# Design review: a nanobody against EsuE

Target, EsuE from Lactobacillales (possibly a single domain of it): MSLLHLDFKSTALRHSTSLYAIIPEVTENFSRDQYQVLYLLHGMGDDYTKWVRRTNIEQYVRNYQLVVISAGFANSFYTNMKHGDDYWTFLTEELPSITNKLISISHDRKDHFVAGMSMGGFGAFKWALNKPEMFEVAGSFSGVLDPTAFFNDHDKGLLTALHLTGSEHYLKDVYDQVWGHGTTLAKTKNDLSWLLTHQQDQELPELYQYCGTEDPILQFNQKFADTADSLPSIRHNFYKSPGHHDWNYWDSCIHDFLDKLPLRK

Starting nanobody (VHH): QVQLQESGGGLVQPGGSLRLSCAASGFTLSDYLMSWVRQAPGEGREWVSSINDDDGRTYYADSVKGRFTIARDNVKNTLYLLMDSLKSDDTAVYYCARLDVDEADVSWGQGTQVTVSS

Computed backbone of the complex, before any changes:
């Protein structure tokens, strides 16, 4: 397994940024080396390094023909920000293009996956539900699947469990930078439950949710699951288990999620 | 005030039949996508069947197709699930669900227990 660090000038972001890529060894058993891809998305306050630094992801993927891509998205909520950079364009257009320049990725939808934790769980489902043709499977680990409720919730218990006590101004600033003051998210690309009910004409990716029973955002995950479970023909799985909003839980989530994927060795 | 009340569950032998009812109040059934969803002990929820809000088109999970029939009575404002050829795998709590497709908002009943046992 190789761990690549790429520093590059992003056209969409209009500045330099970085990514990690976990790349398997090339084997002679393939007449055309085409790798599967997992885009692995980070949370608020994190960067491109966190999945590698806080989990055993390199060890978990060592026997698969799978490229894992972890890029930096700041606190963008994977959005072309009102007061910031075009992170939706970077995610959905530029990052796949750069990935294909690094290594030959399969063109088959069945070989494309996305997952993330917290803000990155939101990002994974936002990408998969707005671009359902791109992915076979999407995973959300403790995802912020109802950002309207998340940013309006002033419960001290929520803030404490997310390590955001005394950070109410920070959350307001994030919302204002991403979407703008007073902007509503209902019935937009950011309204994930609404996207579910308005995508019935297309085969959606298979959706995997994970959330810890001690995670204060479980209720937002349950709400998304309730909508998904009430719709015909949605491939949806929701795993609740003991756990908090932390990297120990997300390490176990990514390990289990990889077992759900149709991976080649 | 939206209310959904399931009934008609019980103990039945394999190969038997049951009819579940979901009495609705506070809204008109035909304005919403109505679903039956079940949950077996220690498992996640499983979508079973739906009837859509407009033309009454019906949808069934592969596991129940050909055995179960969803129906609604708009006069009584009641949703039904007719279950035939029941198997032990059908043992679950069955929930009636109302989905507002436009608002992506779901209302649930309290559930009714179905037990298939010899």

The site was a mostly helical surface of EsuE. Target residues Ser193, Trp194, Thr197 and His198 formed one part, together with the loop residue Lys187. The other part comprised helical residues between Gln222 and Ser230, followed by a loop of Leu231, Pro232 and Ser233.

In the starting design, the nanobody's CDR3 reached from target Lys187 across Ser193 and Thr197 to Thr227, Ser230 and Leu231. CDR1 met target Ser230, CDR2 lay against Pro232, and the framework touched residues between Asp226 and Pro232. Numbering runs sequentially along each chain and follows no antibody scheme.

All structures and outcomes described here were predicted by a model, and none was measured in an experiment. Each step made one mutation in the parent, meaning the best design up to that point, and was judged against it.

## CDR3 near target Lys187 and Ser193

Tyrosine in place of Asp102 made predicted binding much weaker. In the parent, this CDR3 aspartate formed a salt bridge with target Lys187. A neutral aromatic ring cannot supply that charge pairing, but the model could not place the mutant reliably, so the cause remained uncertain.

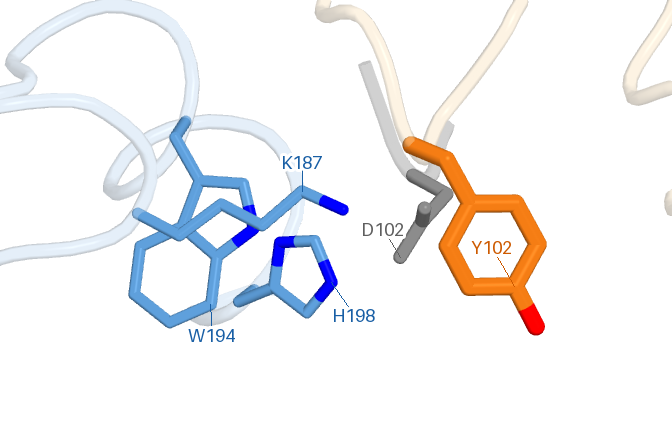
Tyrosine (orange) in place of binder Asp102 (gray), with target Lys187, Trp194 and His198 in blue. In every panel, a dashed line is a polar contact in that particular model; the text goes by what most predictions agree on, which may be fewer bonds.

With glycine in place of Asp102, the design ranked far lower. Glycine removed the carboxylate that had paired with target Lys187, and again no dependable complex emerged. Excess bulk could not explain this result, which suggested that the aspartate contributed something both replacements lacked.

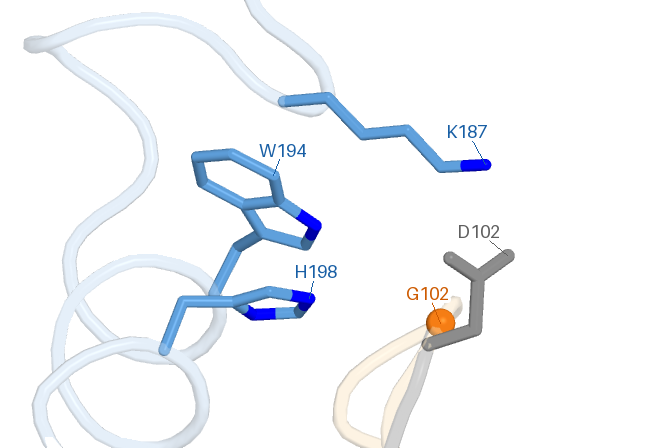
Glycine in place of binder Asp102, beside target Lys187, Trp194 and His198.

Asparagine in place of Ala104 was predicted to destabilize the complex. The alanine had rested against target Ser193 and made a backbone hydrogen bond to Thr227, whereas asparagine kept only the Ser193 contact. Binder Leu99 also lost its packing with target Thr197, Val101 its backbone hydrogen bond to that threonine, and Glu103 its salt bridge to target Lys187. The larger, polar side chain probably shifted the surrounding loop.

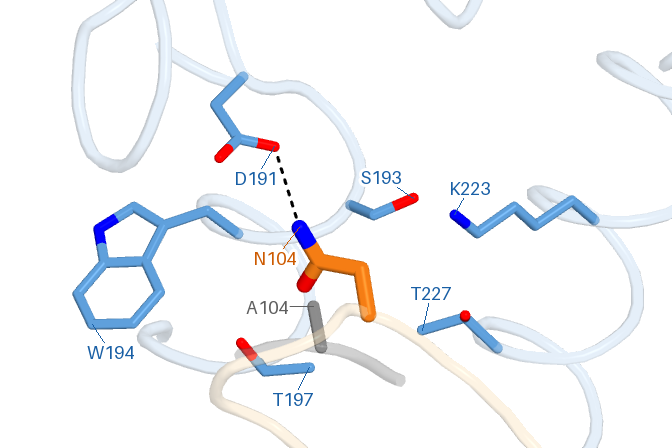
Asparagine in place of binder Ala104, among target residues including Ser193, Trp194, Thr197 and Thr227.

## CDR1 at target Ser230

Tyrosine in place of Ser35 gave what was expected to be a weaker binder. Like the serine, tyrosine hydrogen-bonded to the backbone of target Ser230, and it added a contact with Pro232. However, the nanobody sat differently on the target, suggesting that the ring could be accommodated only in a less favorable arrangement.

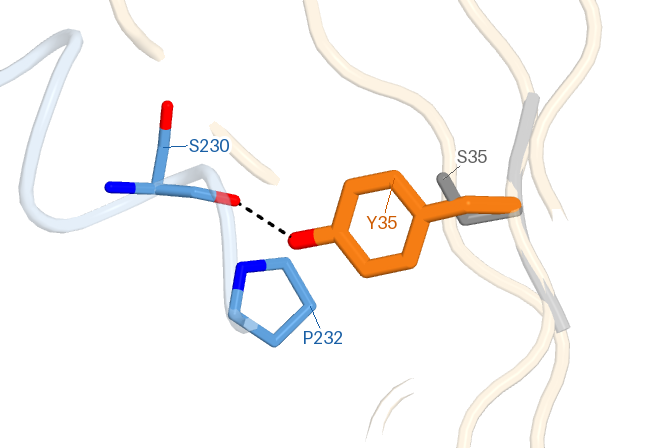
Tyrosine in place of binder Ser35 near target Ser230 and Pro232, with the parent superimposed on the new pose.

## The loop contacts at target Lys187 and Pro232

Tryptophan in place of Asp102 left the nanobody far less likely to bind, by the model. The mutation exchanged the charged partner of target Lys187 for a large, mostly nonpolar ring. The resulting geometry was too uncertain to show whether that ring found any contacts of its own.

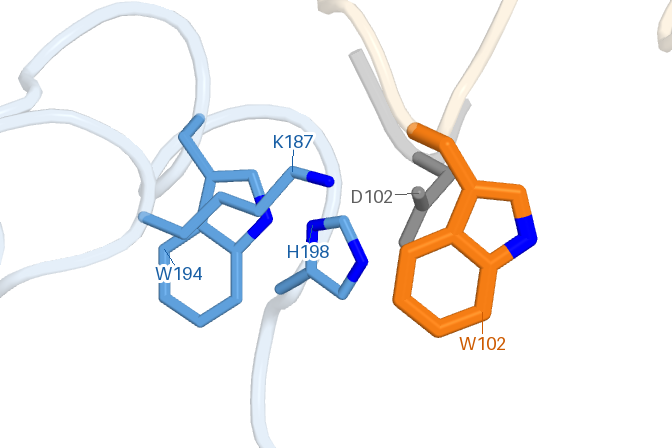
Tryptophan in place of binder Asp102, shown with target Lys187, Trp194 and His198.

Tyrosine in place of Ser50, in CDR2, ranked far below the parent. The serine had touched target Pro232, as had binder Trp47 and Tyr59, and the mutant had no well-defined placement. With those aromatic side chains already around the proline, there may have been no room for another.

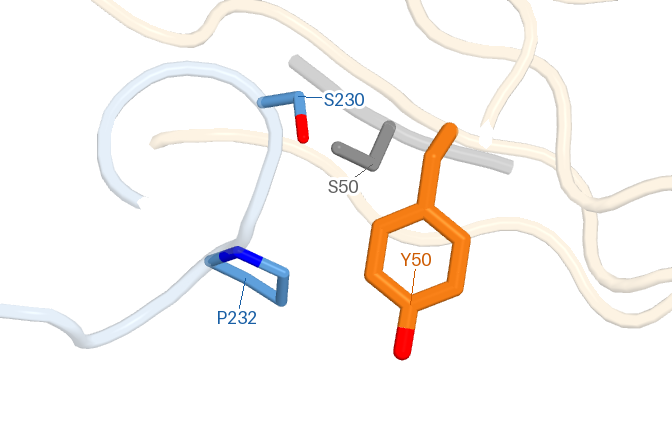
Tyrosine in place of binder Ser50, next to target Ser230 and Pro232.

For threonine in place of Asp102, predicted binding was much weaker. The salt bridge gave way to glancing contact with target Lys187, Trp194 and His198, and binder Val101 stopped packing against target Thr197. A small polar side chain was apparently not enough here. The starting design remained the parent.

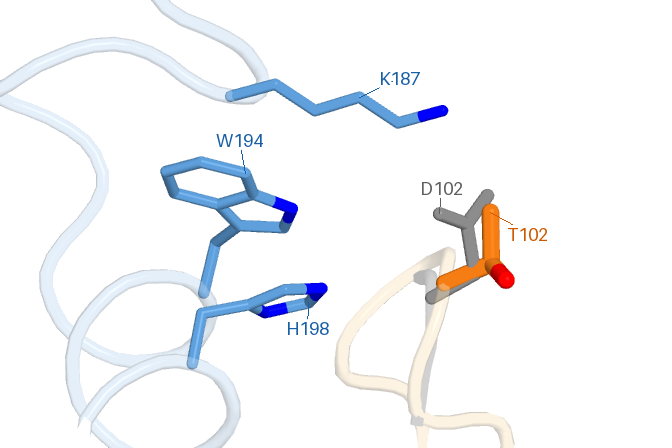
Threonine in place of binder Asp102, with target Lys187, Trp194 and His198 nearby.

## CDR3 over target Thr227 to Leu231

Valine in place of Leu99 made predicted binding stronger, and the mutation was carried forward. Leucine had lain against target Thr197 and Leu231, while the shorter valine only grazed Ser230 and Leu231. Binder Trp108 gained a contact with target Ser230, although Ala104 lost its backbone hydrogen bond to target Thr227. These contacts did not clearly explain the gain; a compact, beta-branched residue may have suited the loop's shape.

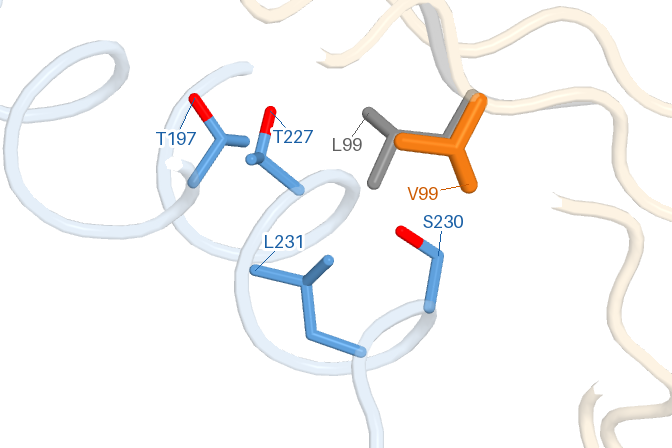
Valine in place of binder Leu99, with target Thr197, Thr227, Ser230 and Leu231.

Threonine in place of Val106 was predicted to stabilize the complex, and it joined Val99 in the parent. Valine had contacted target Thr227 and Ser230, and threonine retained only the former. The two side chains have nearly the same shape, so the new hydroxyl may have been a better match for this polar patch, though it showed no hydrogen bond to the target at this step.

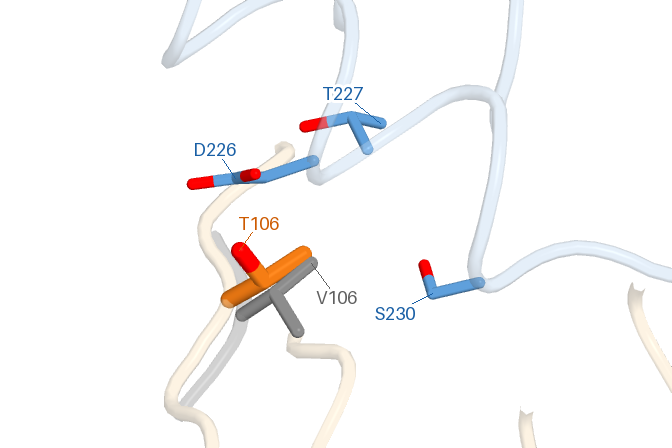
Threonine in place of binder Val106, beside target Asp226, Thr227 and Ser230.

## CDR1 and CDR3 at target Ser230 and Lys187

With aspartate in place of Leu33, the nanobody was expected to be a much weaker binder. This CDR1 leucine had only brushed target Ser230, yet the model found no convincing arrangement for the mutant. So slight a contact did not account for the drop. Leucine may have supported the nanobody's own loops, or a negative charge may have been costly so near the interface.

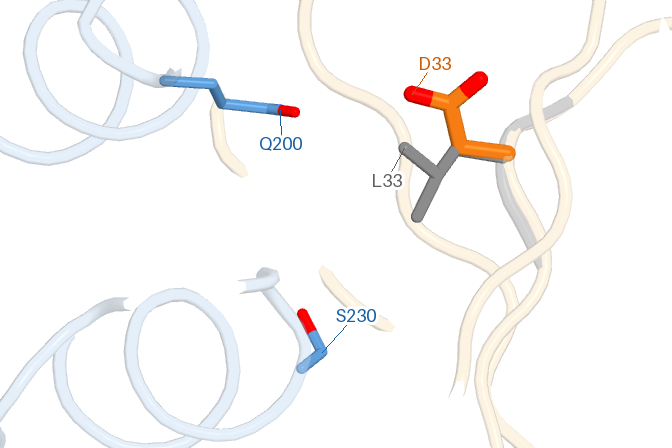
Aspartate in place of binder Leu33, overlaid on the parent's pose near target Gln200 and Ser230.

Lysine in place of Asp102 left predicted binding about the same, and the parent was retained. In that parent, the aspartate had both its salt bridge to target Lys187 and a backbone hydrogen bond to Trp194. Lysine made only marginal contact with either, and binder Trp108 lost its packing against target Ser230.

Tolerance of a reversed charge argued that the salt bridge was not essential. Position 102 may favor a charged, well-hydrated side chain of either sign. Alternatively, Val99 and Thr106 may have made the loop more forgiving, since the neutral replacements were all tested without them.

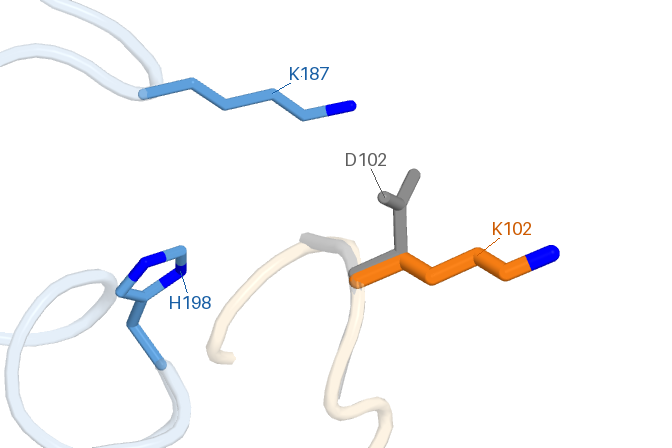
Lysine in place of binder Asp102, shown with target Lys187 and His198.

Arginine in place of Ser35 was predicted to destabilize the complex severely. The parent's serine nestled against target Ser230 and hydrogen-bonded to its backbone, whereas the mutant could not be positioned with confidence. A long, charged side chain probably did not fit where the proteins approached so closely.

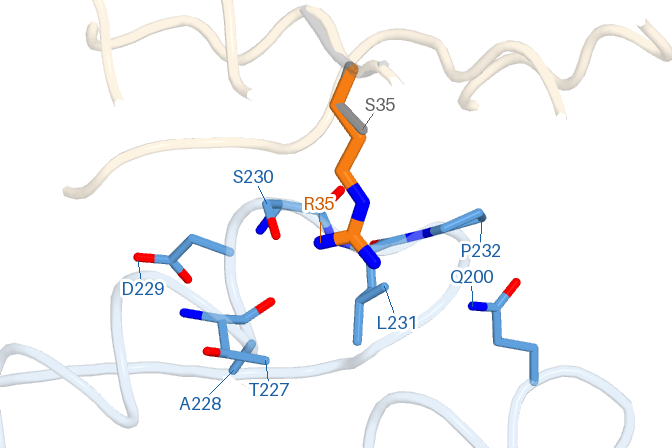
Arginine in place of binder Ser35, overlaid on the parent's pose, with target Gln200 and Thr227 through Pro232.

Glycine in place of Ser35 made binding much less likely, by the model. The hydrogen bond and packing with target Ser230 disappeared, leaving this position without a consistent contact. Binder Ser50 also lost its packing with target Pro232, as did binder Trp108 with target Ser230. Taken with tyrosine and arginine, this implied that position 35 needed both small size and a hydrogen-bonding group. Serine stayed.

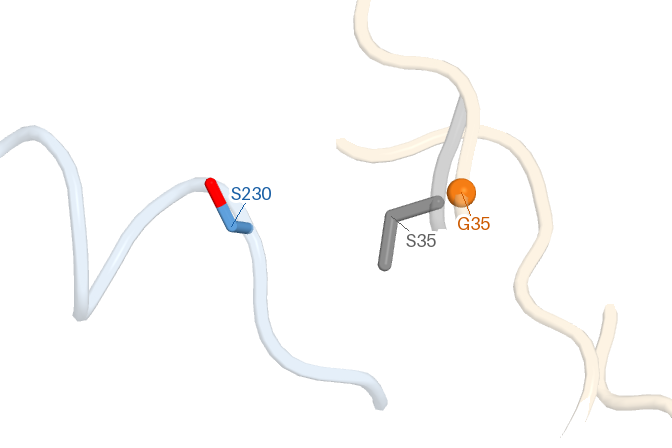
Glycine in place of binder Ser35, next to target Ser230.

Threonine in place of Glu103 ranked higher than the parent and was kept. The glutamate's salt bridge to target Lys187 was lost, and threonine merely skimmed Trp194. Elsewhere in CDR3, Val99 now packed against target Leu231, Ala104 regained its backbone hydrogen bond to target Thr227, and Thr106 formed a hydrogen bond to the same residue. Packing was lost between binder Val101, Ala104 and Trp108 and target Thr197, Trp194 and Ser230, respectively. Releasing the salt bridge may have let the loop settle more favorably over target Thr227.

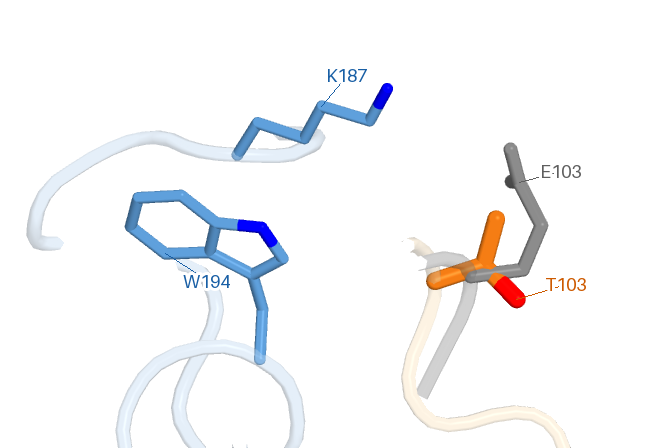
Threonine in place of binder Glu103, with target Lys187 and Trp194.

## The whole interface

The best design combined valine in place of Leu99, threonine in place of Glu103 and threonine in place of Val106, all in CDR3. It ranked far higher than the starting nanobody, and its interface was predicted with confidence.

Final nanobody: QVQLQESGGGLVQPGGSLRLSCAASGFTLSDYLMSWVRQAPGEGREWVSSINDDDGRTYYADSVKGRFTIARDNVKNTLYLLMDSLKSDDTAVYYCARVDVDTADTSWGQGTQVTVSS

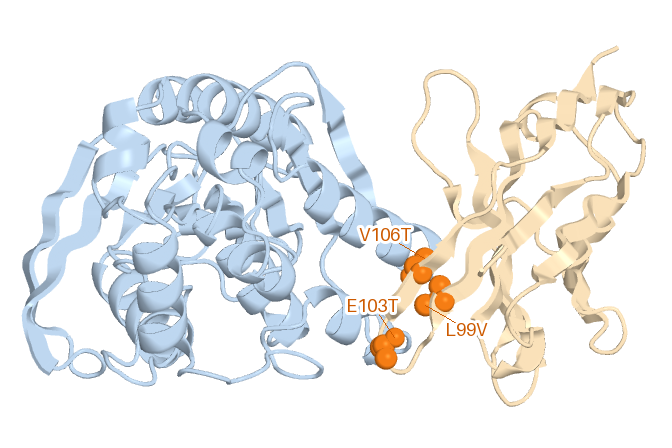
The final complex, with EsuE in pale blue, the nanobody in pale orange and the mutated side chains as orange spheres.

Around target Ser230 and Pro232, the predictions favored small binder residues flanked by aromatic ones. Ser35 supplied a hydrogen bond to the target backbone and outranked every replacement tried, while Ser50 shared the proline with Trp47 and Tyr59. In the framework, Arg45 formed salt bridges with target Asp226 and Asp229, and Trp108 packed against both while hydrogen-bonding to target Ser230 and the Asp226 backbone. The arginine and these aromatics were never mutated, so their importance was inferred from contacts alone.

In CDR3, the predictions favored compact side chains: valine at 99 against target Leu231, threonine at 103, and alanine at 104 with threonine at 106 over target Thr227. Binder Val101 and Asp102 made backbone hydrogen bonds to target Thr197 and Trp194, respectively. Aspartate remained the best-supported choice at 102, with lysine the only tested alternative that matched it.

The changes to avoid, by the model, were bulky residues at 35 or 50, glycine at 35, aspartate at 33, asparagine at 104, and tyrosine, tryptophan, glycine or threonine at 102. Every added aromatic ring weakened predicted binding, and the gains all came from small, beta-branched residues in CDR3.